Designing a minibinder against a Gfo/Idh/MocA family oxidoreductase

The surface that the binder covers on this Gfo/Idh/MocA family oxidoreductase from Bacillota consists of a helix, neighbouring β-strands and nearby loops. It mixes nonpolar side chains with polar and charged ones. All structures here are computed, and every effect on binding is a judgement drawn from how a prediction model rates the interface, not a measurement.

Target sequence: MYKVGLIGCGNIFPMHAASVGLTPEAELAAVCDVKEERASQAGGRYQVPFYTDYKQMIEKEKLDAVHILTPHYLHPQMAIYAASKGVHVLTENR

Starting binder, 81 residues: MVEVEVNGRRRFTLIPPPGAKPERILMKLSVFLMAIVLMSENPEEDARRGARELARRFGIDEEEVDRALERALRNKRRLLQ

In silico complex, binder last:
């Protein structure tokens, strides 16, 4: 089972969560947002752990991939960190 | 890495970690294509372009890529019911 974490629980999060849910080989394992309310609401909706720190999510969960759904200026640092931990990265720009 | 343009503006980027094996990249392909299919105004064309680019870039068997694409398109259709 391919485990996916989603970083950024804003406007495009629901579509990415749906894409994971519609992929039989994959499951949503965790969600993350710097705003605790957003992370908690998403985690409750999908019945998965929530985080406010993406590094802690990647360290604690055994993820195969992350989707980086935050503002684009954060993408390089998050992508570098995830790659250093052997995690596939999907990002979405504009 | 593989970049796919959706709706003429939005880009989806897949970045495998160093040393990623082809079978792991293929598993990510399904999620990548499903994301394109859900977000695109022209899902078959955009998803097929992404699938072909992935197959070319990482040497993935085109038949397996076509199966993943077909599955993504079928699953979108199910959402519309």
């Amino acid at each position: 089972m391919y485990k996916v974490g989603l970083i950024g629980c804003g406007n495009i999060f629901p579509m990415h969560a749906a894409s994971v849910g519609l992929t039989p080989e994959a499951e949503l394992a965790a969600v993350c947002d710097v705003k605790e309310e957003r992370a908690s609401q998403a985690g409750g909706r999908y019945q998965v752990p929530f985080y406010t720190d993406y590094k802690q999510m990647i360290e604690k969960e055994k993820l195969d991939a992350v989707h980086i759904l935050t503002p684009h200026y954060l993408h390089p640092q998050m992508a570098i960190y995830a790659a250093s931990k052997g995690v596939h990265v999907l990002t979405e720009n504009r | 890495m593989v970049e796919v343009e959706v709706n003429g503006r939005r880009r989806f980027t897949l970045i495998p970690p160093p040393g990623a094996k082809p079978e792991r990249i293929l598993m990510k392909l399904s999620v990548f294509l499903m994301a394109i299919v859900l977000m695109s105004e022209n899902p078959e064309e955009d998803a097929r372009r992404g699938a072909r680019e992935l197959a070319r870039r990482f040497g993935i068997d085109e038949e397996e890529v076509d199966r993943a694409l077909e599955r993504a398109l079928r699953n979108k259709r199910r959402l519309l019911q």

Mutations always refer to the binder. Each trial is made in, and compared with, the parent sequence, meaning the best design so far. At the outset, the model cannot place the binder on the target with confidence.

1. T13L, in the binder's second strand, is predicted to be neutral. Leucine replaces a small polar side chain with a larger hydrophobic one, but the binder's position remains uncertain, so no contacts can be trusted. The parent sequence is unchanged.

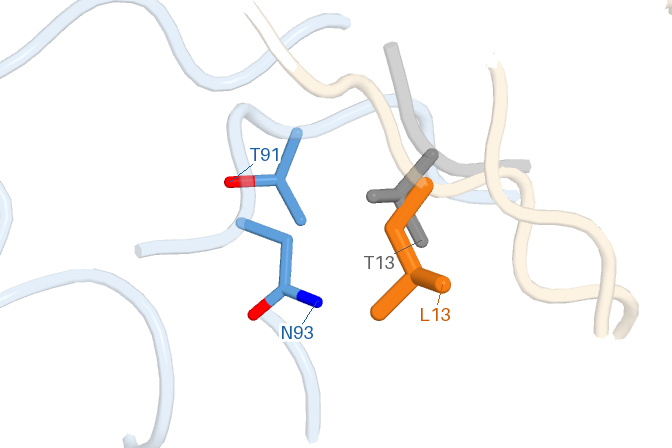
T13L near target T91 and N93, with the old side chain in gray, the new one in orange and target residues in blue. Dashes in these pictures mark polar contacts in a single prediction; the discussion ignores those that don't recur across predictions.

2. At the same position, T13A is also predicted to be neutral. The alanine forms a main-chain hydrogen bond with target T91, the kind that pairs β-strands. Such a bond needs no particular side chain and brings no overall gain here, so threonine stays.

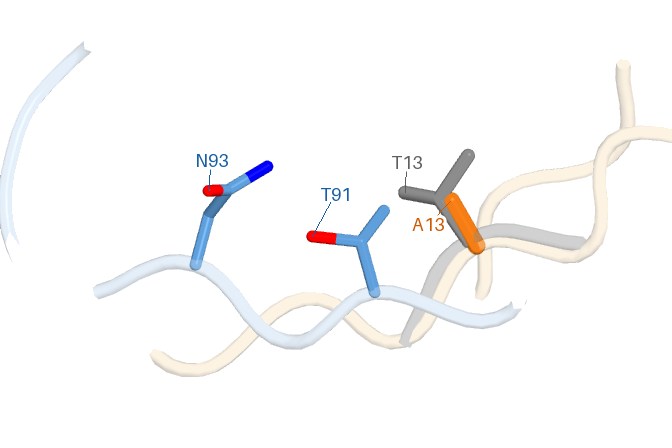
T13A with target T91 and N93.

3. A35L, in the binder's first helix, is predicted to be strongly beneficial. The binder now has a defined position, with leucine resting against M15, H16 and S19 of the target helix. The larger side chain probably fills space that alanine cannot reach, providing a hydrophobic anchor. This design becomes the parent sequence.

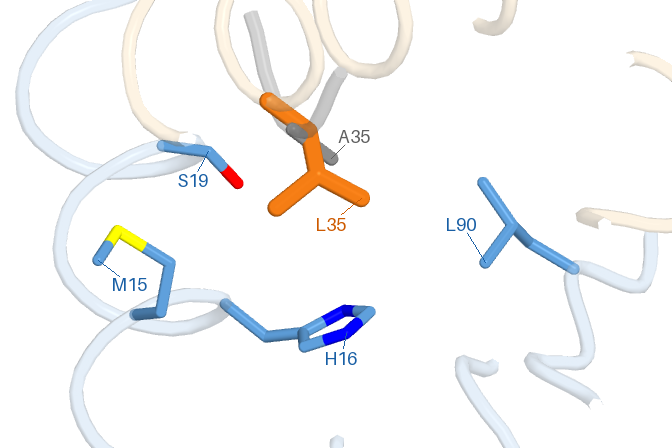
A35L with target M15, H16, S19 and L90.

4. Together, I25P and M27V in the first helix are predicted to be deleterious. Proline gives up the isoleucine's marginal contact with target H88, while valine keeps the methionine's contacts with target Y2 and E25. New contacts appear elsewhere, but binder V31 loses target Y2 and V20. Proline can distort a helix, though this trial cannot separate the mutations. The pair is discarded.

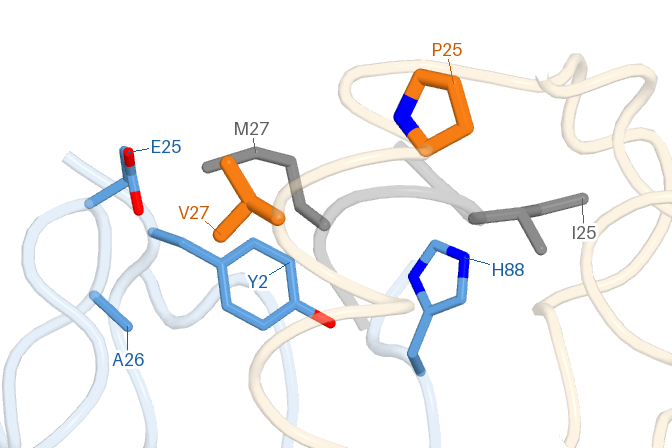
I25P and M27V with target Y2, E25, A26 and H88.

5. The prediction for the loop mutation P18K is neutral. Proline lies against target A83, whereas lysine finds no lasting partner. With small gains and losses elsewhere, the A83 contact appears dispensable. The parent sequence keeps proline.

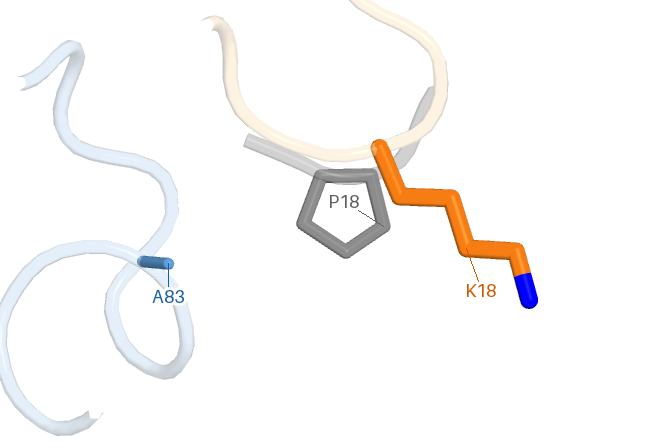
P18K with target A83.

6. On its own, M27V is predicted to be beneficial and is carried forward. Valine touches target Y2 and E25 as methionine does, and binder V31 loses its contact with target Y2. The contacts do not explain the gain, though a compact, less flexible side chain may fit more easily. The result points to I25P as the liability in trial 4.

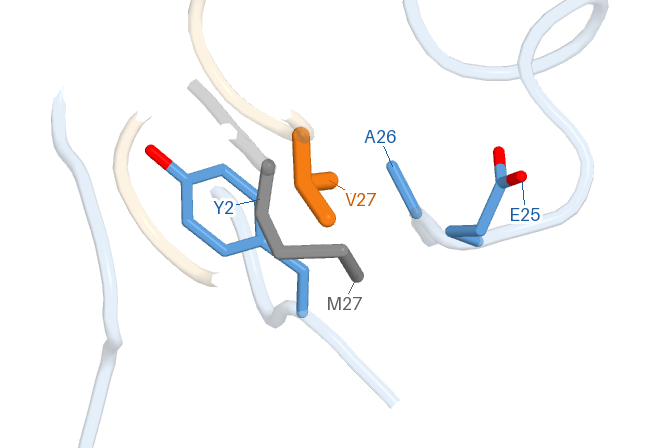
M27V with target Y2, E25 and A26.

7. S30V, also in the first helix, is predicted to be strongly deleterious. Serine only grazes target T23, and valine presses more fully against it, but the neighbouring binder V31 loses target V20. The added bulk may keep the helix from settling onto the target. Serine is retained.

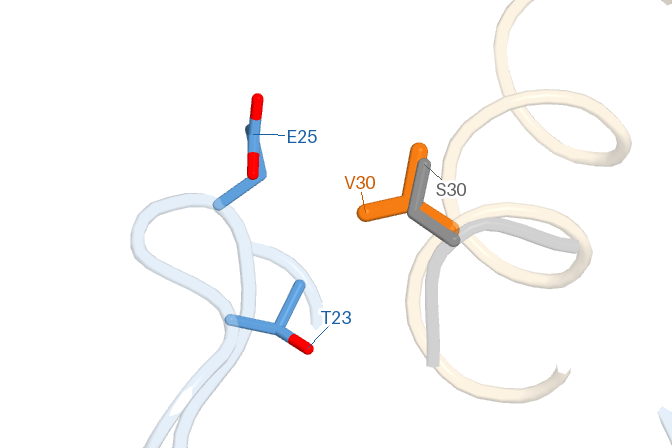
S30V with target T23 and E25.

8. Combining R10M in the second strand with P17I in the loop after it is predicted to be deleterious. Arginine forms a salt bridge with target E92, despite lying near the like charge of target R94; methionine merely brushes this region. Isoleucine preserves the proline's contacts with target G86, V87 and H88. The lost salt bridge is a plausible cause, but so is a looser loop. Neither mutation is kept.

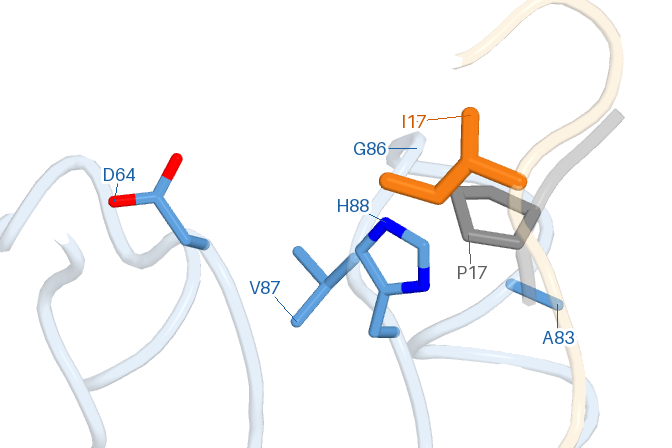
P17I with target D64, A83, G86, V87 and H88.

9. R11E, a charge reversal in the second strand, is predicted to be deleterious. The main-chain hydrogen bond to target N93 survives. Binder R10, however, loses its salt bridge with target E92, and the new contacts of binder R10 and F12 apparently do not compensate. The parent sequence stands.

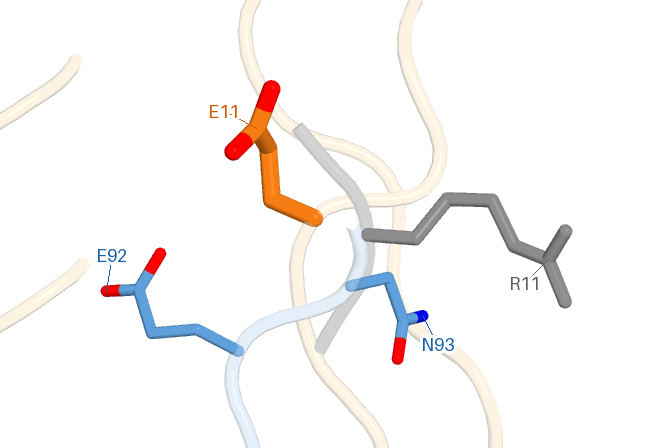
R11E with target E92 and N93.

10. For R11L, the predicted effect is strongly deleterious. Again the bond to target N93 persists, binder F12 gains target L90, and the neighbouring salt bridge disappears. Since uncharged leucine also does harm, repulsion by an added negative charge cannot explain both results. R11 may instead help hold the strand so that binder R10 reaches target E92, and it is retained.

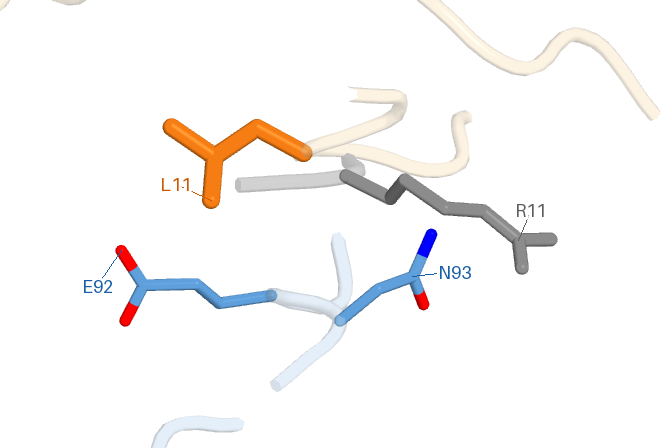
R11L with target E92 and N93.

11. S30Q with L35T is predicted to be strongly deleterious. Threonine hydrogen-bonds to target S19 but surrenders the leucine's packing against target M15, H16 and S19. Glutamine leans on target T23, and binder V31 again loses target V20, as in trial 7. A diminished anchor and crowding at position 30 could each contribute. Both mutations are dropped.

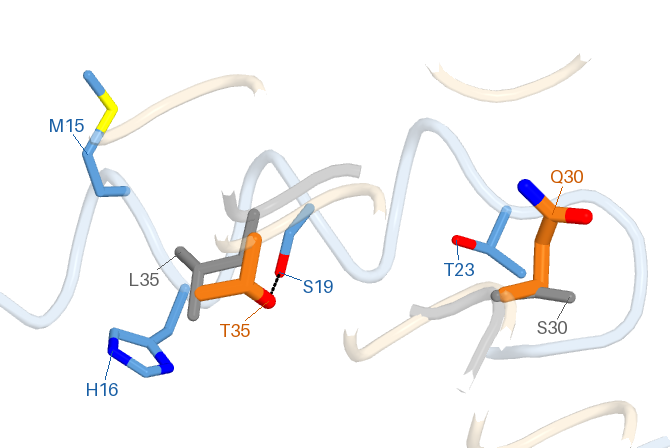
S30Q and L35T with target M15, H16, S19 and T23.

12. P17G is predicted to be deleterious. Glycine makes a main-chain hydrogen bond to target H88, but has no side chain to replace the proline ring against target G86, V87 and H88. Lost packing and greater loop flexibility probably outweigh the new bond, and proline stays.

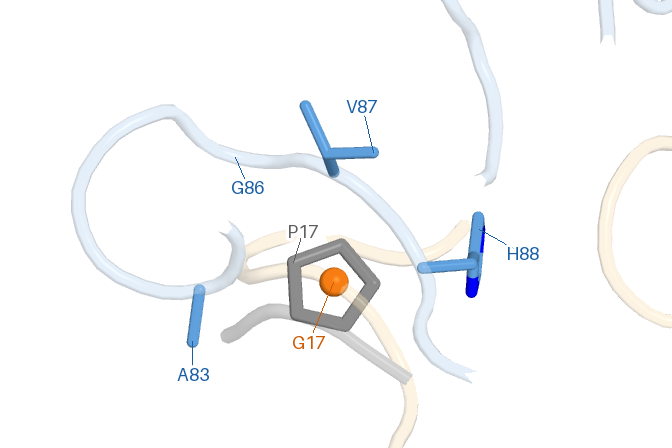
P17G with target A83, G86, V87 and H88.

13. The first-helix pair K28A and M34Q is predicted to be strongly beneficial. Lysine touches target H88 and hydrogen-bonds to the backbone of target V89, whereas alanine nestles against target Y2 and H88. Glutamine keeps the methionine's contacts with target S19 and L22. Binder L35 also gains target L90, and binder N75 gains target L22. Removing the long lysine may let the helix sit closer, but neither mutation can be credited alone. Both enter the parent sequence.

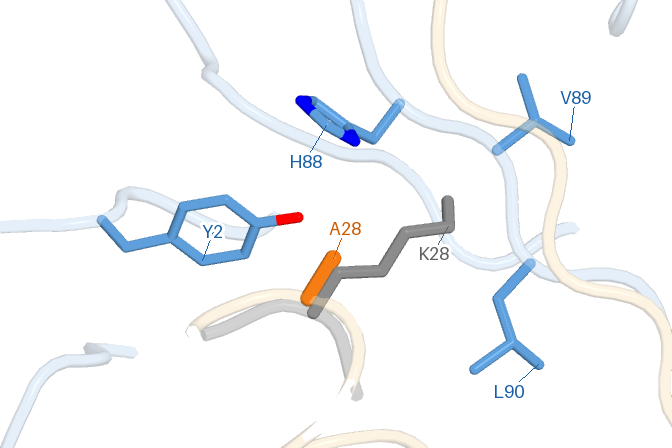
K28A with target Y2, H88, V89 and L90.

14. In the second strand, I15M is predicted to be neutral. Both side chains lie against target V89, and the main-chain hydrogen bond to that residue is preserved. Either hydrophobic shape seems to serve, so isoleucine remains.

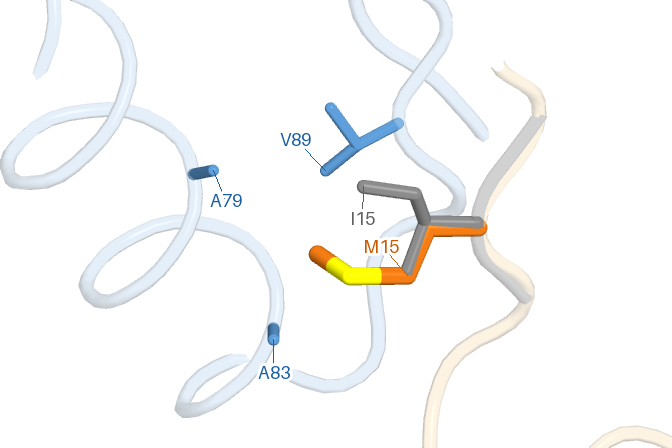
I15M with target A79, A83 and V89.

15. A deleterious effect is predicted for L38H in the first helix. Leucine spans target M15, A18, S19 and L22, of which histidine keeps only M15. Binder A28 and N75 lose contacts too. The flat, polar ring probably fits this largely nonpolar patch poorly and shifts the binder. Leucine is kept.

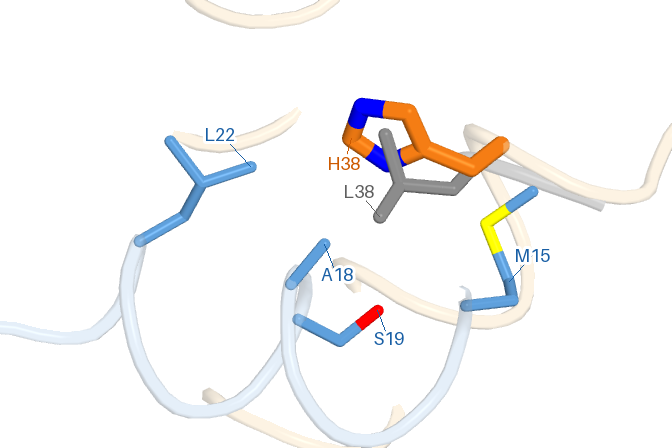
L38H with target M15, A18, S19 and L22.

16. A28S is predicted to be beneficial. Serine preserves the alanine's contacts with target Y2 and H88 and adds a hydrogen bond to H88, while binder V31 gains target S19. The hydroxyl appears to supply a polar partner for the histidine with little added bulk. This design becomes the parent sequence.

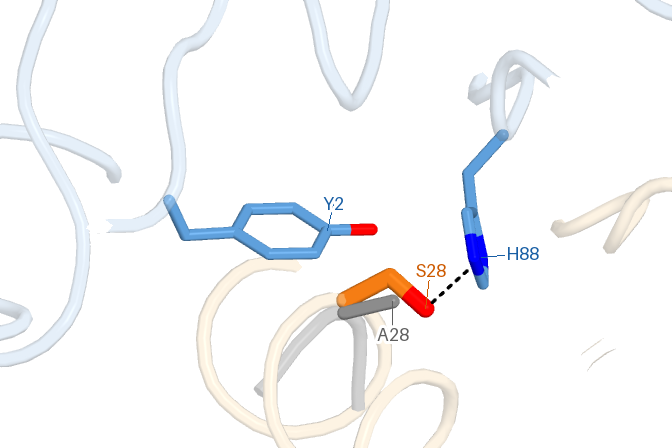
A28S with target Y2 and H88.

17. D61S, in a binder loop, is predicted to be neutral. Neither side chain makes a persistent contact with the target, which probably explains why removing the charge matters little. Aspartate stays.

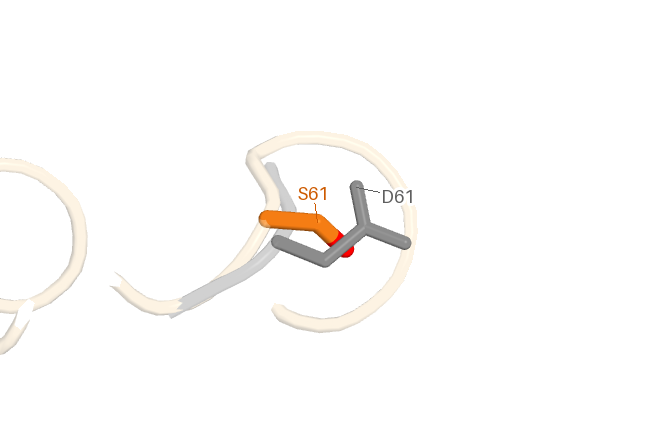
D61S, with no target residue close enough to be drawn.

18. P17V is predicted to be deleterious. Valine keeps the proline's contacts with target G86, V87 and H88 and adds a main-chain hydrogen bond to H88. Binder S28, however, loses H88 and hydrogen-bonds to target Y2 instead. Every design lacking this proline fares worse, even with its packing preserved, suggesting that the rigid ring helps shape the loop. The mutation is not adopted.

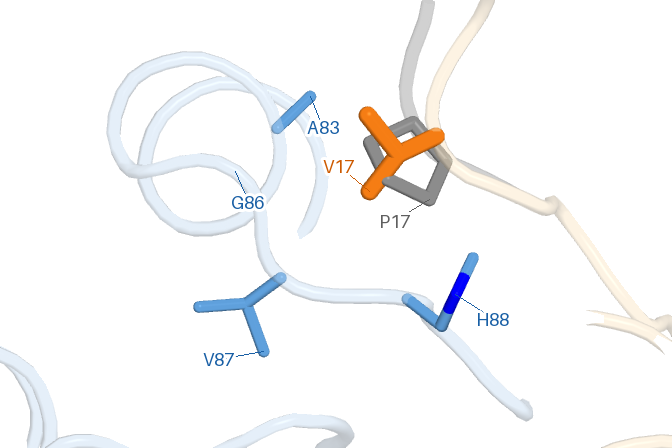
P17V with target A83, G86, V87 and H88.

The best design overall comes from trial 16 and differs from the start by M27V, K28S, M34Q and A35L. Its modelled interface is confident, and it is predicted to bind far better than the starting binder.

Final sequence: MVEVEVNGRRRFTLIPPPGAKPERILVSLSVFLQLIVLMSENPEEDARRGARELARRFGIDEEEVDRALERALRNKRRLLQ

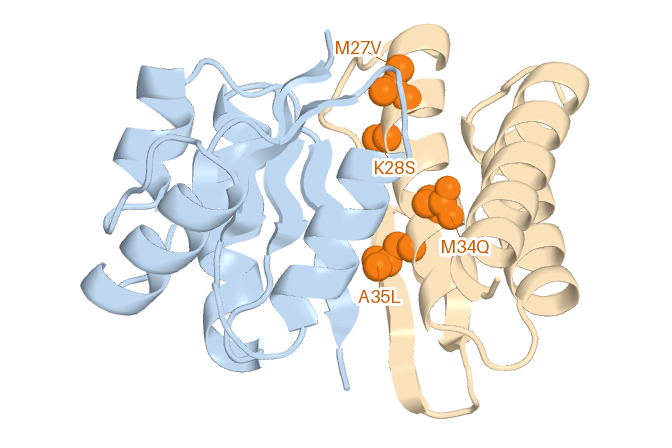
The final complex, with the target in pale blue, the binder in pale orange and side chains that differ from the start as orange spheres.

On the target helix, the predictions favor aliphatic side chains. Binder L35 covers target M15, H16, S19 and the nearby L90, binder L38 reaches target A18 and L22, and binder V31 rests on target S19, V20 and T23. Glutamine is accommodated at binder position 34. Around target Y2, E25 and H88, the favored binder residues are compact: valine at 27 and serine at 28 and 30. In the final model, these serines hydrogen-bond to target H88 and E25, respectively.

Along the target's edge strand, the predictions favor main-chain pairing of binder positions 11, 13 and 15 with target N93, T91 and V89, followed by proline at binder position 17. Arginines at binder positions 10 and 11 appear to support a salt bridge to target E92, and binder R24 and R71 pair with target D64 and E25. The changes to avoid, by these predictions, are bulk at binder position 30, small or polar residues in place of the leucines at 35 and 38, proline at 25, and replacement of R11 or P17.